# Tuning a minibinder against peptide deformylase

The starting design is a 74-residue minibinder, two helices joined by a loop, with no well-defined placement on its target. That target is bacterial peptide deformylase, which removes the formyl group from newly made proteins.

Target sequence: MILKVPKEAESPMLYKPSRELSLEEIKSAKIKKFTVDLIETMYAKNGVGIASVQVANPIALCIIARDFTPEKKTDMVLINPKFEKVSVLRDWDEEGCLSVPKIYGKVRRYKKIKVSALDENGEKLEFVAKEFFARICQHEIDHLNGILFNSKAKNLHSLDAQAMIERQSKLEDKK

Starting design: GREARRRSLKAAQRAAREEYNRLERRIKRLQAIIAARGIKDPDSKKAVETRALNMRQLKVLIRMWYIDRALERL

A model of the two together, with the target as the first chain:
Amino acid sequence: MILKVPKEAESPMLYKPSRELSLEEIKSAKIKKFTVDLIETMYAKNGVGIASVQVANPIALCIIARDFTPEKKTDMVLINPKFEKVSVLRDWDEEGCLSVPKIYGKVRRYKKIKVSALDENGEKLEFVAKEFFARICQHEIDHLNGILFNSKAKNLHSLDAQAMIERQSKLEDKK
Amino acid sequence: GREARRRSLKAAQRAAREEYNRLERRIKRLQAIIAARGIKDPDSKKAVETRALNMRQLKVLIRMWYIDRALERL
């Protein structure tokens, strides 16, 4: 089932920490079904990741799309995740968010982090994430801490492809 | 000089717009095939390609924005 993703202005819970899940909850049929629906929602919205709070469920659960994980086999479920830097190296890259449609900006993230979490079976996960995978993990875990990318971004801007193409066409006609 | 830089930026702007439009056409074609065939597997070749093209198109759109800003500053 595809879940609703409210805009940030309609969802004050986006700015609050999400509640951690117990092992009993993680193994429940309710959370397993919700995880399936959240993954479907991420793909329907063309997301590279999604946090549970973005669908108005403020629990500490997020998804990373498989195409952006090292193994590229299954979508990665992170429950009660935390991260810490492995090195001080950071880079700037453009980020956007399903809860802040059409808004993008440059965010500085650590290039390498250590992630600890529980998987969809309640088993421990610990791994080092690098580059774009690390960026997604930091973005999604920030959501679970009530932090949206736009509070960290520089050069926030609206991307409207049709308007930009029309403007460029007018400038060419002017000479 | 300023005029050479302006010409270079306008060439880059046209190239980015053309690439955006090419990607848009490919994405729409793939989405139509996915819908027509009822493809729901996220690991299908067409689903994987569509997601990769969407990411590439977003990067082109961001580049277009930065080129526009650079031209405005000249």
């Amino acid at each position: 089932m595809i879940l609703k993703v409210p805009k940030e202005a309609e969802s004050p819970m986006l700015y609050k920490p999400s509640r951690e899940l117990s092992l009993e909850e993680i193994k429940s049929a309710k959370i397993k079904k919700f995880t399936v629906d959240l993954i479907e929602t991420m793909y329907a919205k063309n997301g590279v990741g999604i946090a549970s709070v973005q669908v108005a469920n403020p629990i500490a659960l997020c998804i990373i799309a498989r195409d952006f994980t090292p193994e590229k086999k299954t979508d990665m479920v992170l429950i009660n995740p935390k991260f810490e830097k492995v090195s001080v190296l950071r880079d700037w890259d453009e980020e956007g968010c399903l809860s802040v449609p059409k808004i993008y900006g440059k965010v500085r993230r650590y290039k390498k982090i250590k992630v600890s979490a529980l998987d969809e079976n309640g088993e421990k996960l610990e791994f080092v994430a690098k580059e774009f995978f690390a960026r997604i993990c930091q973005h999604e875990i920030d959501h679970l801490n009530g932090i949206l990318f736009n509070s960290k971004a520089k050069n926030l801007h609206s991307l409207d492809a049709q308007a930009m193409i029309e403007r460029q066409s007018k400038l060419e006609d002017k000479k | 000089g300023r005029e050479a830089r302006r010409r270079s930026l306008k060439a880059a702007q046209r190239a980015a717009r053309e690439e955006y439009n090419r990607l848009e056409r490919r994405i729409k074609r793939l989405q139509a095939i996915i819908a027509a065939r009822g493809i729901k597997d996220p690991d299908s070749k067409k689903a994987v390609e569509t997601r990769a093209l969407n990411m590439r198109q977003l990067k082109v759109l961001i580049r277009m924005w930065y080129i526009d800003r650079a031209l405005e500053r000249l």

All structures and binding outcomes here are predictions, with no measurements behind them. Residues belong to the binder unless labelled as the target's.

## Candidate 1

Four mutations come together: lysine in place of Arg2, alanine in place of Leu61, and phenylalanine in place of both Ile62 and Trp65. The original contacts are unknown. Basically, this set pushes predicted binding downward. Neither version docks reliably, so contacts cannot explain why. The start remains the working design.

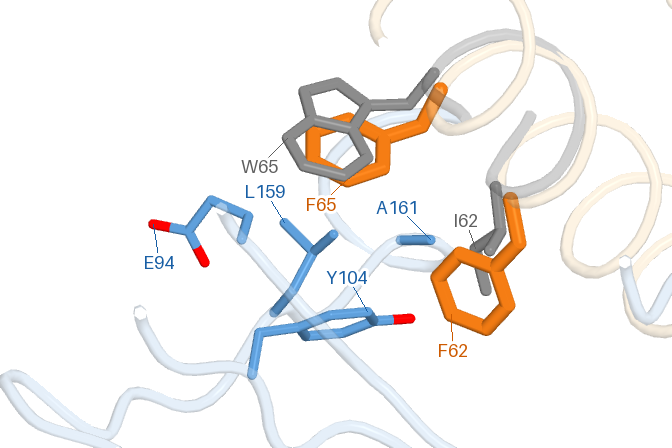
Phenylalanine in place of Ile62 and Trp65 near target Glu94, Tyr104 and Leu159, with the old binder overlaid on the new pose (old side chains gray, new orange, target blue). These views use one predicted model apiece and draw its polar contacts as dashes; the text goes by what most predictions agree on, which may be fewer bonds.

## Candidate 2

This candidate has lysine in place of Arg17 and of loop residue Asp43, valine in place of Leu61, and histidine in place of Met64. Note: the combination is expected to weaken the complex. Its placement is still uncertain, leaving the cause unclear, and it is dropped.

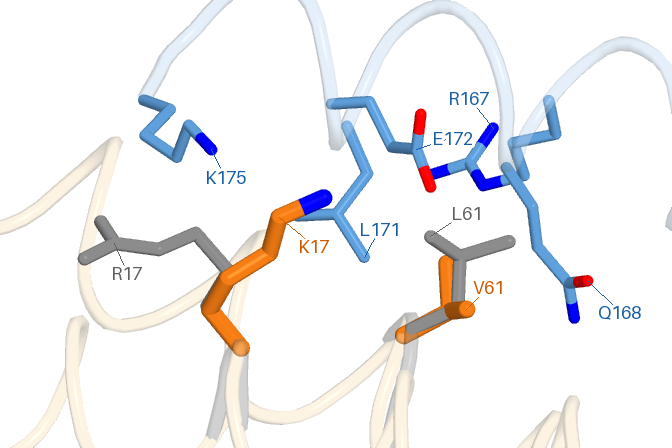
Lysine in place of Arg17 and valine in place of Leu61, with target Arg167, Gln168 and Glu172, and the old binder overlaid on the new pose.

## Candidate 3

Tyrosine goes in place of Trp65 on the second helix. Predicted outcome of this mutation: it greatly stabilizes the complex. The binder now settles into a definite position, with Tyr65 lying against target His157 and Leu159 and hydrogen-bonding to target Asn155. The smaller, hydroxyl-tipped ring probably suits this partly polar loop better. This becomes the working design.

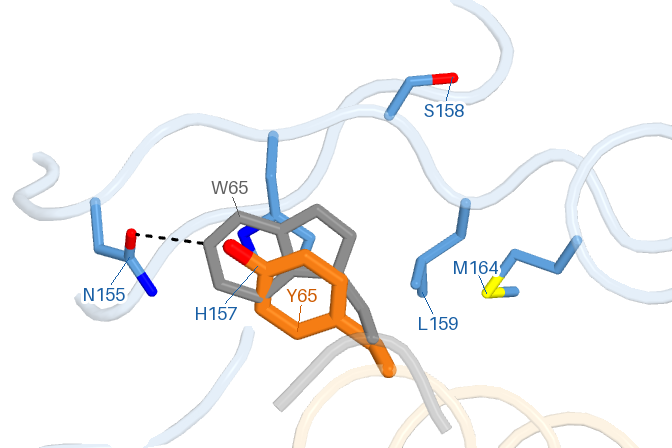
Tyrosine in place of Trp65, beside target Asn155, His157 and Leu159.

## Candidate 4

Isoleucine goes in place of Asn54, a second-helix residue that hydrogen-bonds to target Asn46. Basically, the mutation leaves predicted binding about where it was. Nonpolar contact with the same residue replaces the hydrogen bond, apparently an even trade. Asn54 stays.

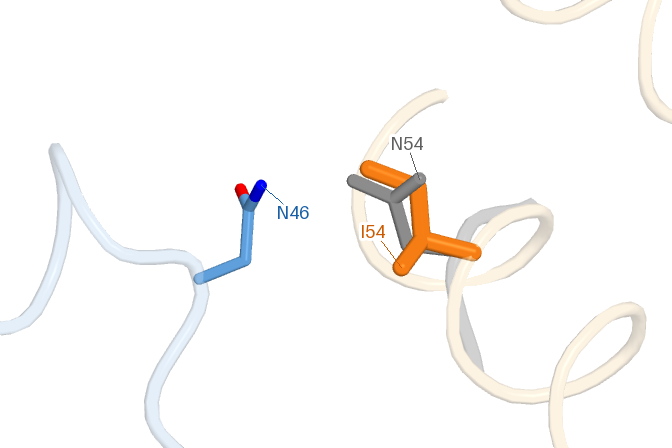
Isoleucine in place of Asn54, beside target Asn46.

## Candidate 5

The mutations are histidine in place of Asp43, valine in place of Arg51, methionine in place of Ile62, and serine in place of Met64. Asp43 and Arg51 form salt bridges with target Arg66 and Asp67, respectively. Ile62 meets target Glu94, while Met64 grazes a target helix.

Note: these mutations are expected to weaken the complex severely. The binder loses its defined placement, and the set is discarded. Removing two salt bridges may contribute, but no single mutation can be blamed.

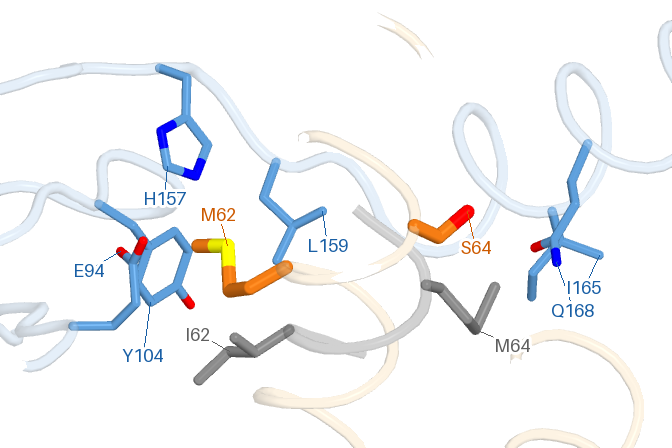
Methionine in place of Ile62 and serine in place of Met64, near target Glu94, Tyr104, Ile165 and Gln168.

## Candidate 6

Phenylalanine goes in place of Ile62, which rests against Glu94 on a target strand. Computed outcome of the swap: the complex is essentially as stable as before. The ring also reaches target Tyr104 and Leu159, and Arg14 now meets target Glu172, yet more contact brings no clear benefit. Ile62 stays.

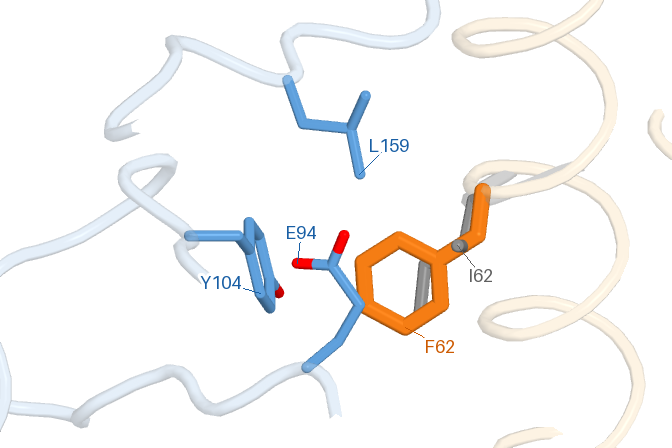
Phenylalanine in place of Ile62, with target Glu94, Tyr104 and Leu159.

## Candidate 7

Phenylalanine goes in place of Leu61, which nestles among target Leu159, Ala161 and Met164. Basically, this pushes modelled binding sharply downward. No reliable docking remains, suggesting that the rigid ring is too bulky for this hydrophobic spot. Leu61 is kept.

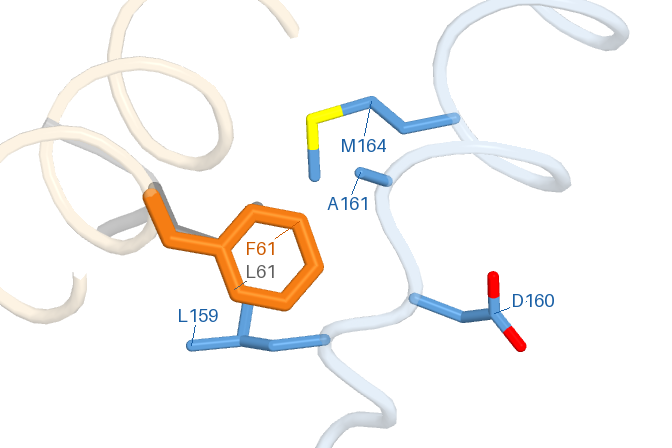
Phenylalanine in place of Leu61, near target Leu159, Ala161 and Met164.

## Candidate 8

This candidate carries lysine in place of Glu18, alanine in place of Leu61, tryptophan in place of Tyr65, and arginine in place of Tyr66. Glu18 has no lasting partner, while the other three line the target surface around its Asn155 and Leu159.

Note: the set is expected to weaken the complex greatly. The placement becomes uncertain, plausibly because three neighboring interface residues change at once. None of the mutations is kept.

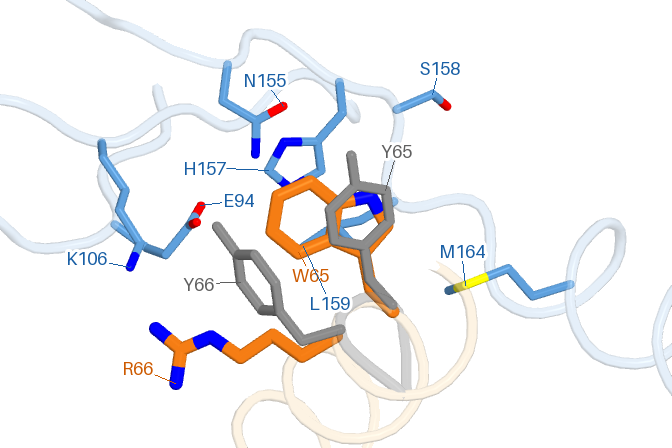
Tryptophan in place of Tyr65 and arginine in place of Tyr66, overlaid on the earlier pose near target Glu94, Lys106, Asn155 and His157.

## Candidate 9

Glutamine goes in place of Tyr66, which hydrogen-bonds to target Glu94 and Asn155 and leans on target Glu94 and Lys106. Predicted outcome of this mutation: it strongly destabilizes the complex. Gln66 finds no steady partner, and a new contact between Arg17 and target Gln168 does not compensate. Glutamine likely lacks the reach and flat surface needed here, so Tyr66 stays.

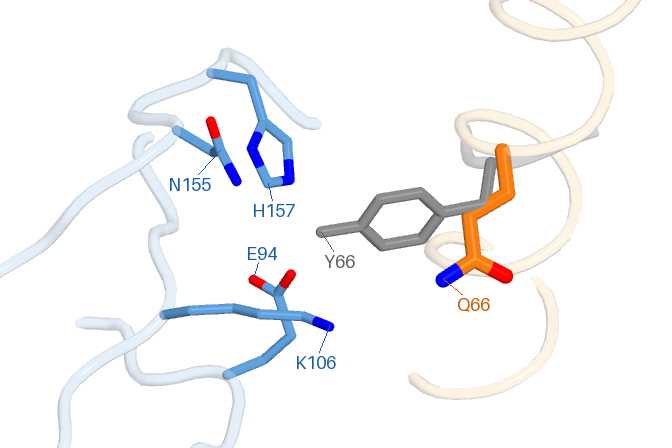
Glutamine in place of Tyr66, near target Glu94, Lys106 and Asn155.

## Candidate 10

In the loop, glycine goes in place of Asp43, the salt-bridge partner of target Arg66. Basically, this pushes predicted binding upward. Gly43 only brushes that arginine, and the binder's Arg51 now sits near it, positive against positive. These contacts do not explain the gain, though glycine may let the loop turn with less strain. Gly43 joins the working design.

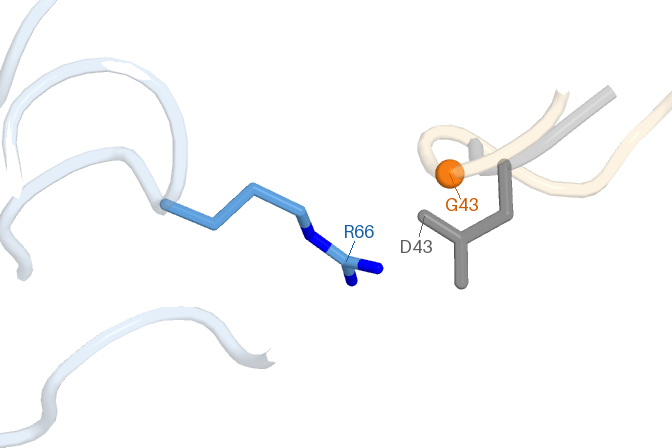
Glycine in place of Asp43, beside target Arg66.

## Candidate 11

On the first helix, phenylalanine goes in place of Tyr20, which lies against target Ala161 and Ile165. Note: removing the hydroxyl is expected to weaken the complex. The ring keeps both partners, but Tyr66 loses its packing against target Glu94 and Lys106, hinting at a shift in how the binder sits. Tyr20 is retained.

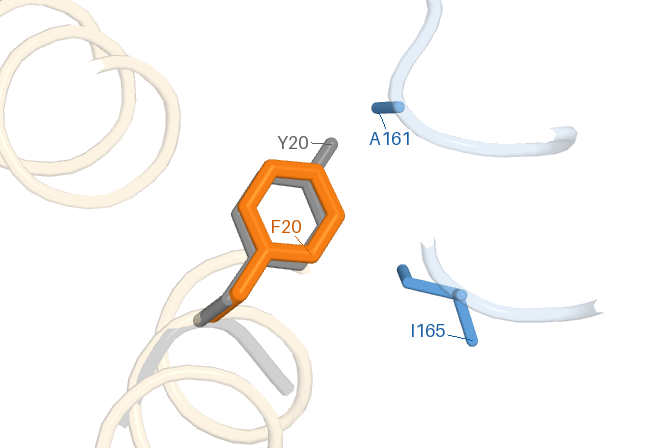
Phenylalanine in place of Tyr20, with target Ala161 and Ile165.

## Candidate 12

Asparagine goes in place of Gln57, a second-helix residue with no persistent target contact. Modelled outcome of the shortening: the complex is practically unchanged. Asn57 also stays clear of the target, which probably explains the indifference. Gln57 remains.

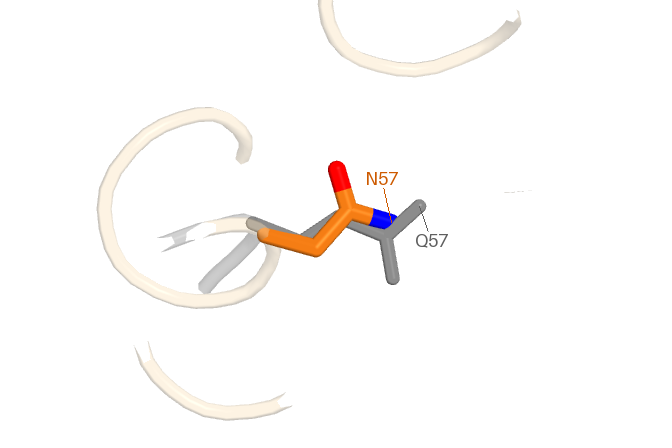
Asparagine in place of Gln57, with no target residue close enough to draw.

## Candidate 13

Phenylalanine again goes in place of Ile62, next to target Glu94, now with Gly43 present. Basically, it moves predicted binding almost nowhere. The ring again adds target Tyr104 and Leu159, and Met64 meets target Ile165. Isoleucine seems to fill the site adequately, and it stays.

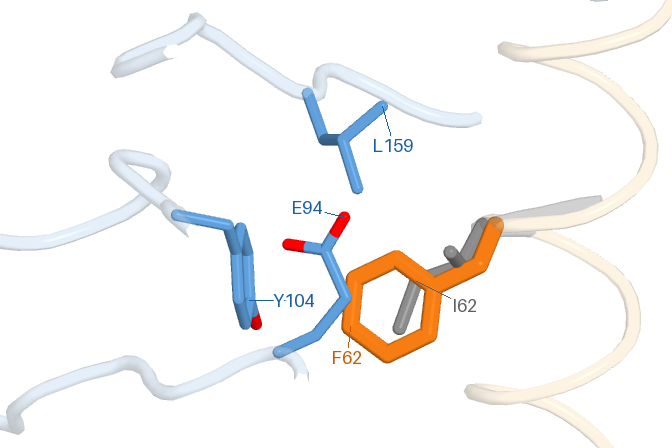
Phenylalanine in place of Ile62, among target Glu94, Tyr104 and Leu159.

## Candidate 14

Phenylalanine in place of Leu61 also returns, at the patch formed by target Leu159, Ala161 and Met164. Note: it is expected to weaken the complex drastically. The binder again has no dependable placement, supporting the idea of a tight size limit. Leu61 stays.

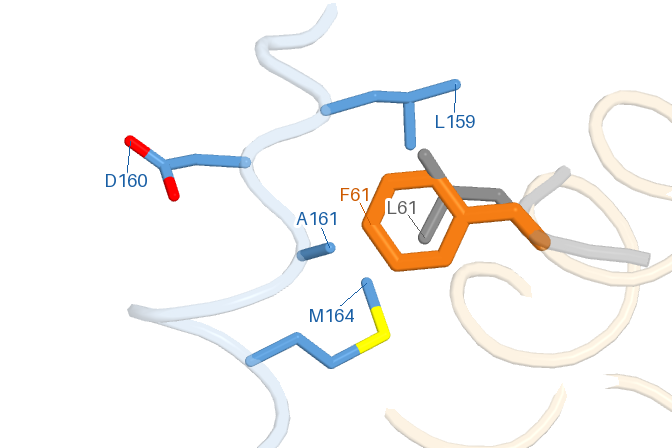
Phenylalanine in place of Leu61, beside target Leu159, Ala161 and Met164.

## Candidate 15

Here lysine goes in place of Arg14, tryptophan in place of Gly43, tyrosine in place of Asn54, and asparagine in place of Tyr65. Arg14 touches target Glu172, Gly43 and Asn54 skim target Arg66 and Asn46, and Tyr65 covers target His157 and Leu159.

Predicted outcome of the set: it heavily destabilizes the complex. Docking becomes unreliable, and the candidate is dropped. Losing the Tyr65 ring or the loop's flexibility could matter, but the effects cannot be separated.

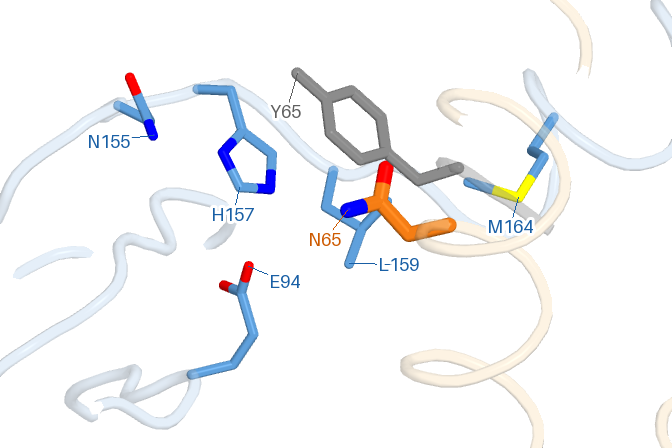
Asparagine in place of Tyr65, near target Asn155, His157 and Leu159.

## Candidate 16

Tryptophan alone goes in place of Tyr65, which rests on target His157 and Leu159. Basically, this pushes computed binding downward. Trp65 keeps both contacts, but neighboring Tyr66 loses its hydrogen bond to target Asn155. The larger ring may nudge that pair apart. Tyr65 is kept.

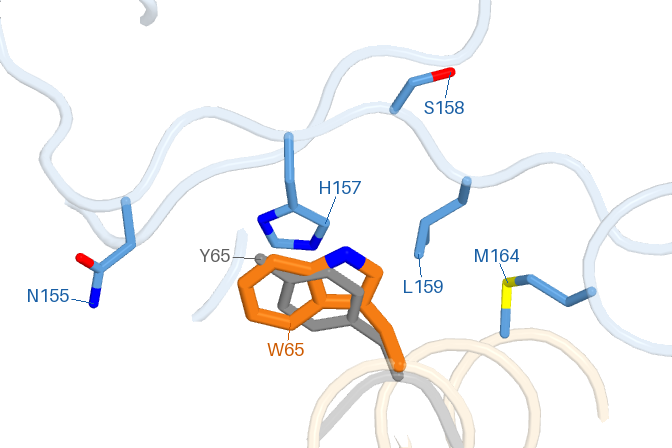
Tryptophan in place of Tyr65, with target Asn155, His157 and Leu159.

## Candidate 17

This candidate has leucine in place of Asn21, isoleucine in place of Asn54, and phenylalanine in place of both Met55 and Ile62. The asparagines graze target Ile165 and Asn46, respectively. Met55 sits against target Phe68 and Phe132, and Ile62 against target Glu94.

Note: together they are expected to strengthen the complex. Phe55 keeps both aromatic partners and adds target Val48. Ile54 presses on target Asn46, Phe62 extends to target Tyr104 and Leu159, and Leu21 remains peripheral. The mutations at 54 and 62 made little difference alone, so Phe55 is a plausible contributor, but no candidate isolates it. All four enter the working design.

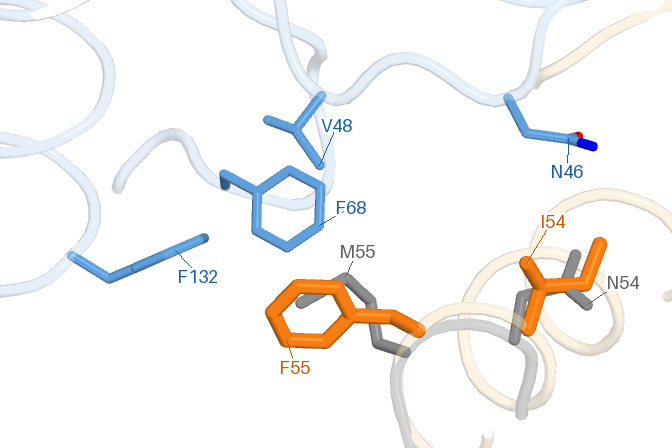
Phenylalanine in place of Met55 and isoleucine in place of Asn54, with target Asn46, Val48, Phe68 and Phe132.

## Candidate 18

Glycine goes in place of Phe62, which spans target Glu94, Tyr104 and Leu159. Predicted outcome of removing the ring: it greatly destabilizes the complex. Gly62 retains only a faint touch on target Leu159, although Tyr66 gains contact with target His157. Glycine probably leaves a gap and may loosen the helix. Phe62 stays.

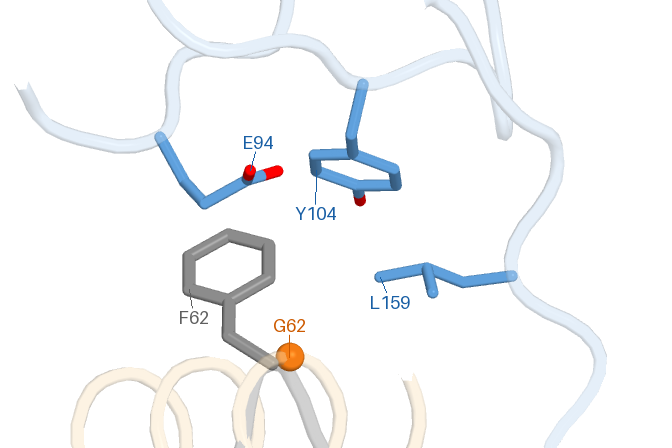
Glycine in place of Phe62, near target Glu94, Tyr104 and Leu159.

## The final design and what the target wants

Candidate 17 is the best overall and is predicted to bind far better than the start. It carries Leu21, Gly43, Ile54, Phe55, Phe62 and Tyr65.

Final sequence: GREARRRSLKAAQRAAREEYLRLERRIKRLQAIIAARGIKDPGSKKAVETRALIFRQLKVLFRMYYIDRALERL

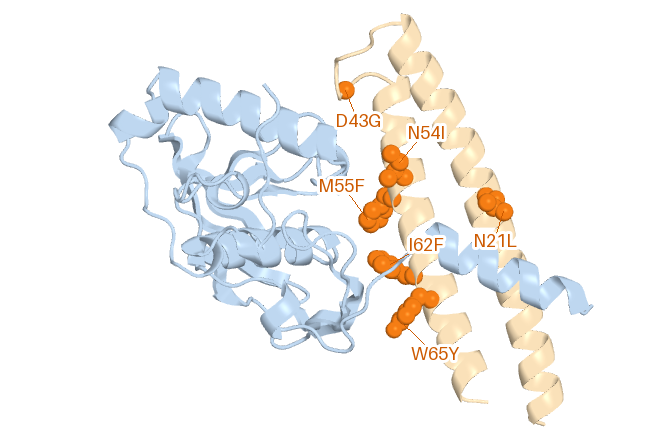
The final complex, with the target pale blue, the binder pale orange, and side chains that differ from the start as orange spheres.

The predictions favor an interface built on the second helix. They prefer leucine at 61 against target Leu159, Ala161 and Met164, and a substantial hydrophobic side chain at 62, either isoleucine or phenylalanine. Tyrosine suits 65, over target His157 and Leu159, and also 66, where it links target Glu94 and Asn155. Ile54 and Phe55 are favored only as part of a group.

Elsewhere, the predictions favor glycine at loop position 43 and tyrosine at 20. In the model, Arg14 and Arg17 pair with target Glu172, Arg51 with target Asp67, and Asp68 with target Arg167, though none of these salt bridges is tested alone.

The changes to avoid, by the same predictions, are phenylalanine at 61 or 20, glycine at 62, tryptophan at 65 and glutamine at 66. This target appears to reward side chains of the right size and shape more than added contact alone.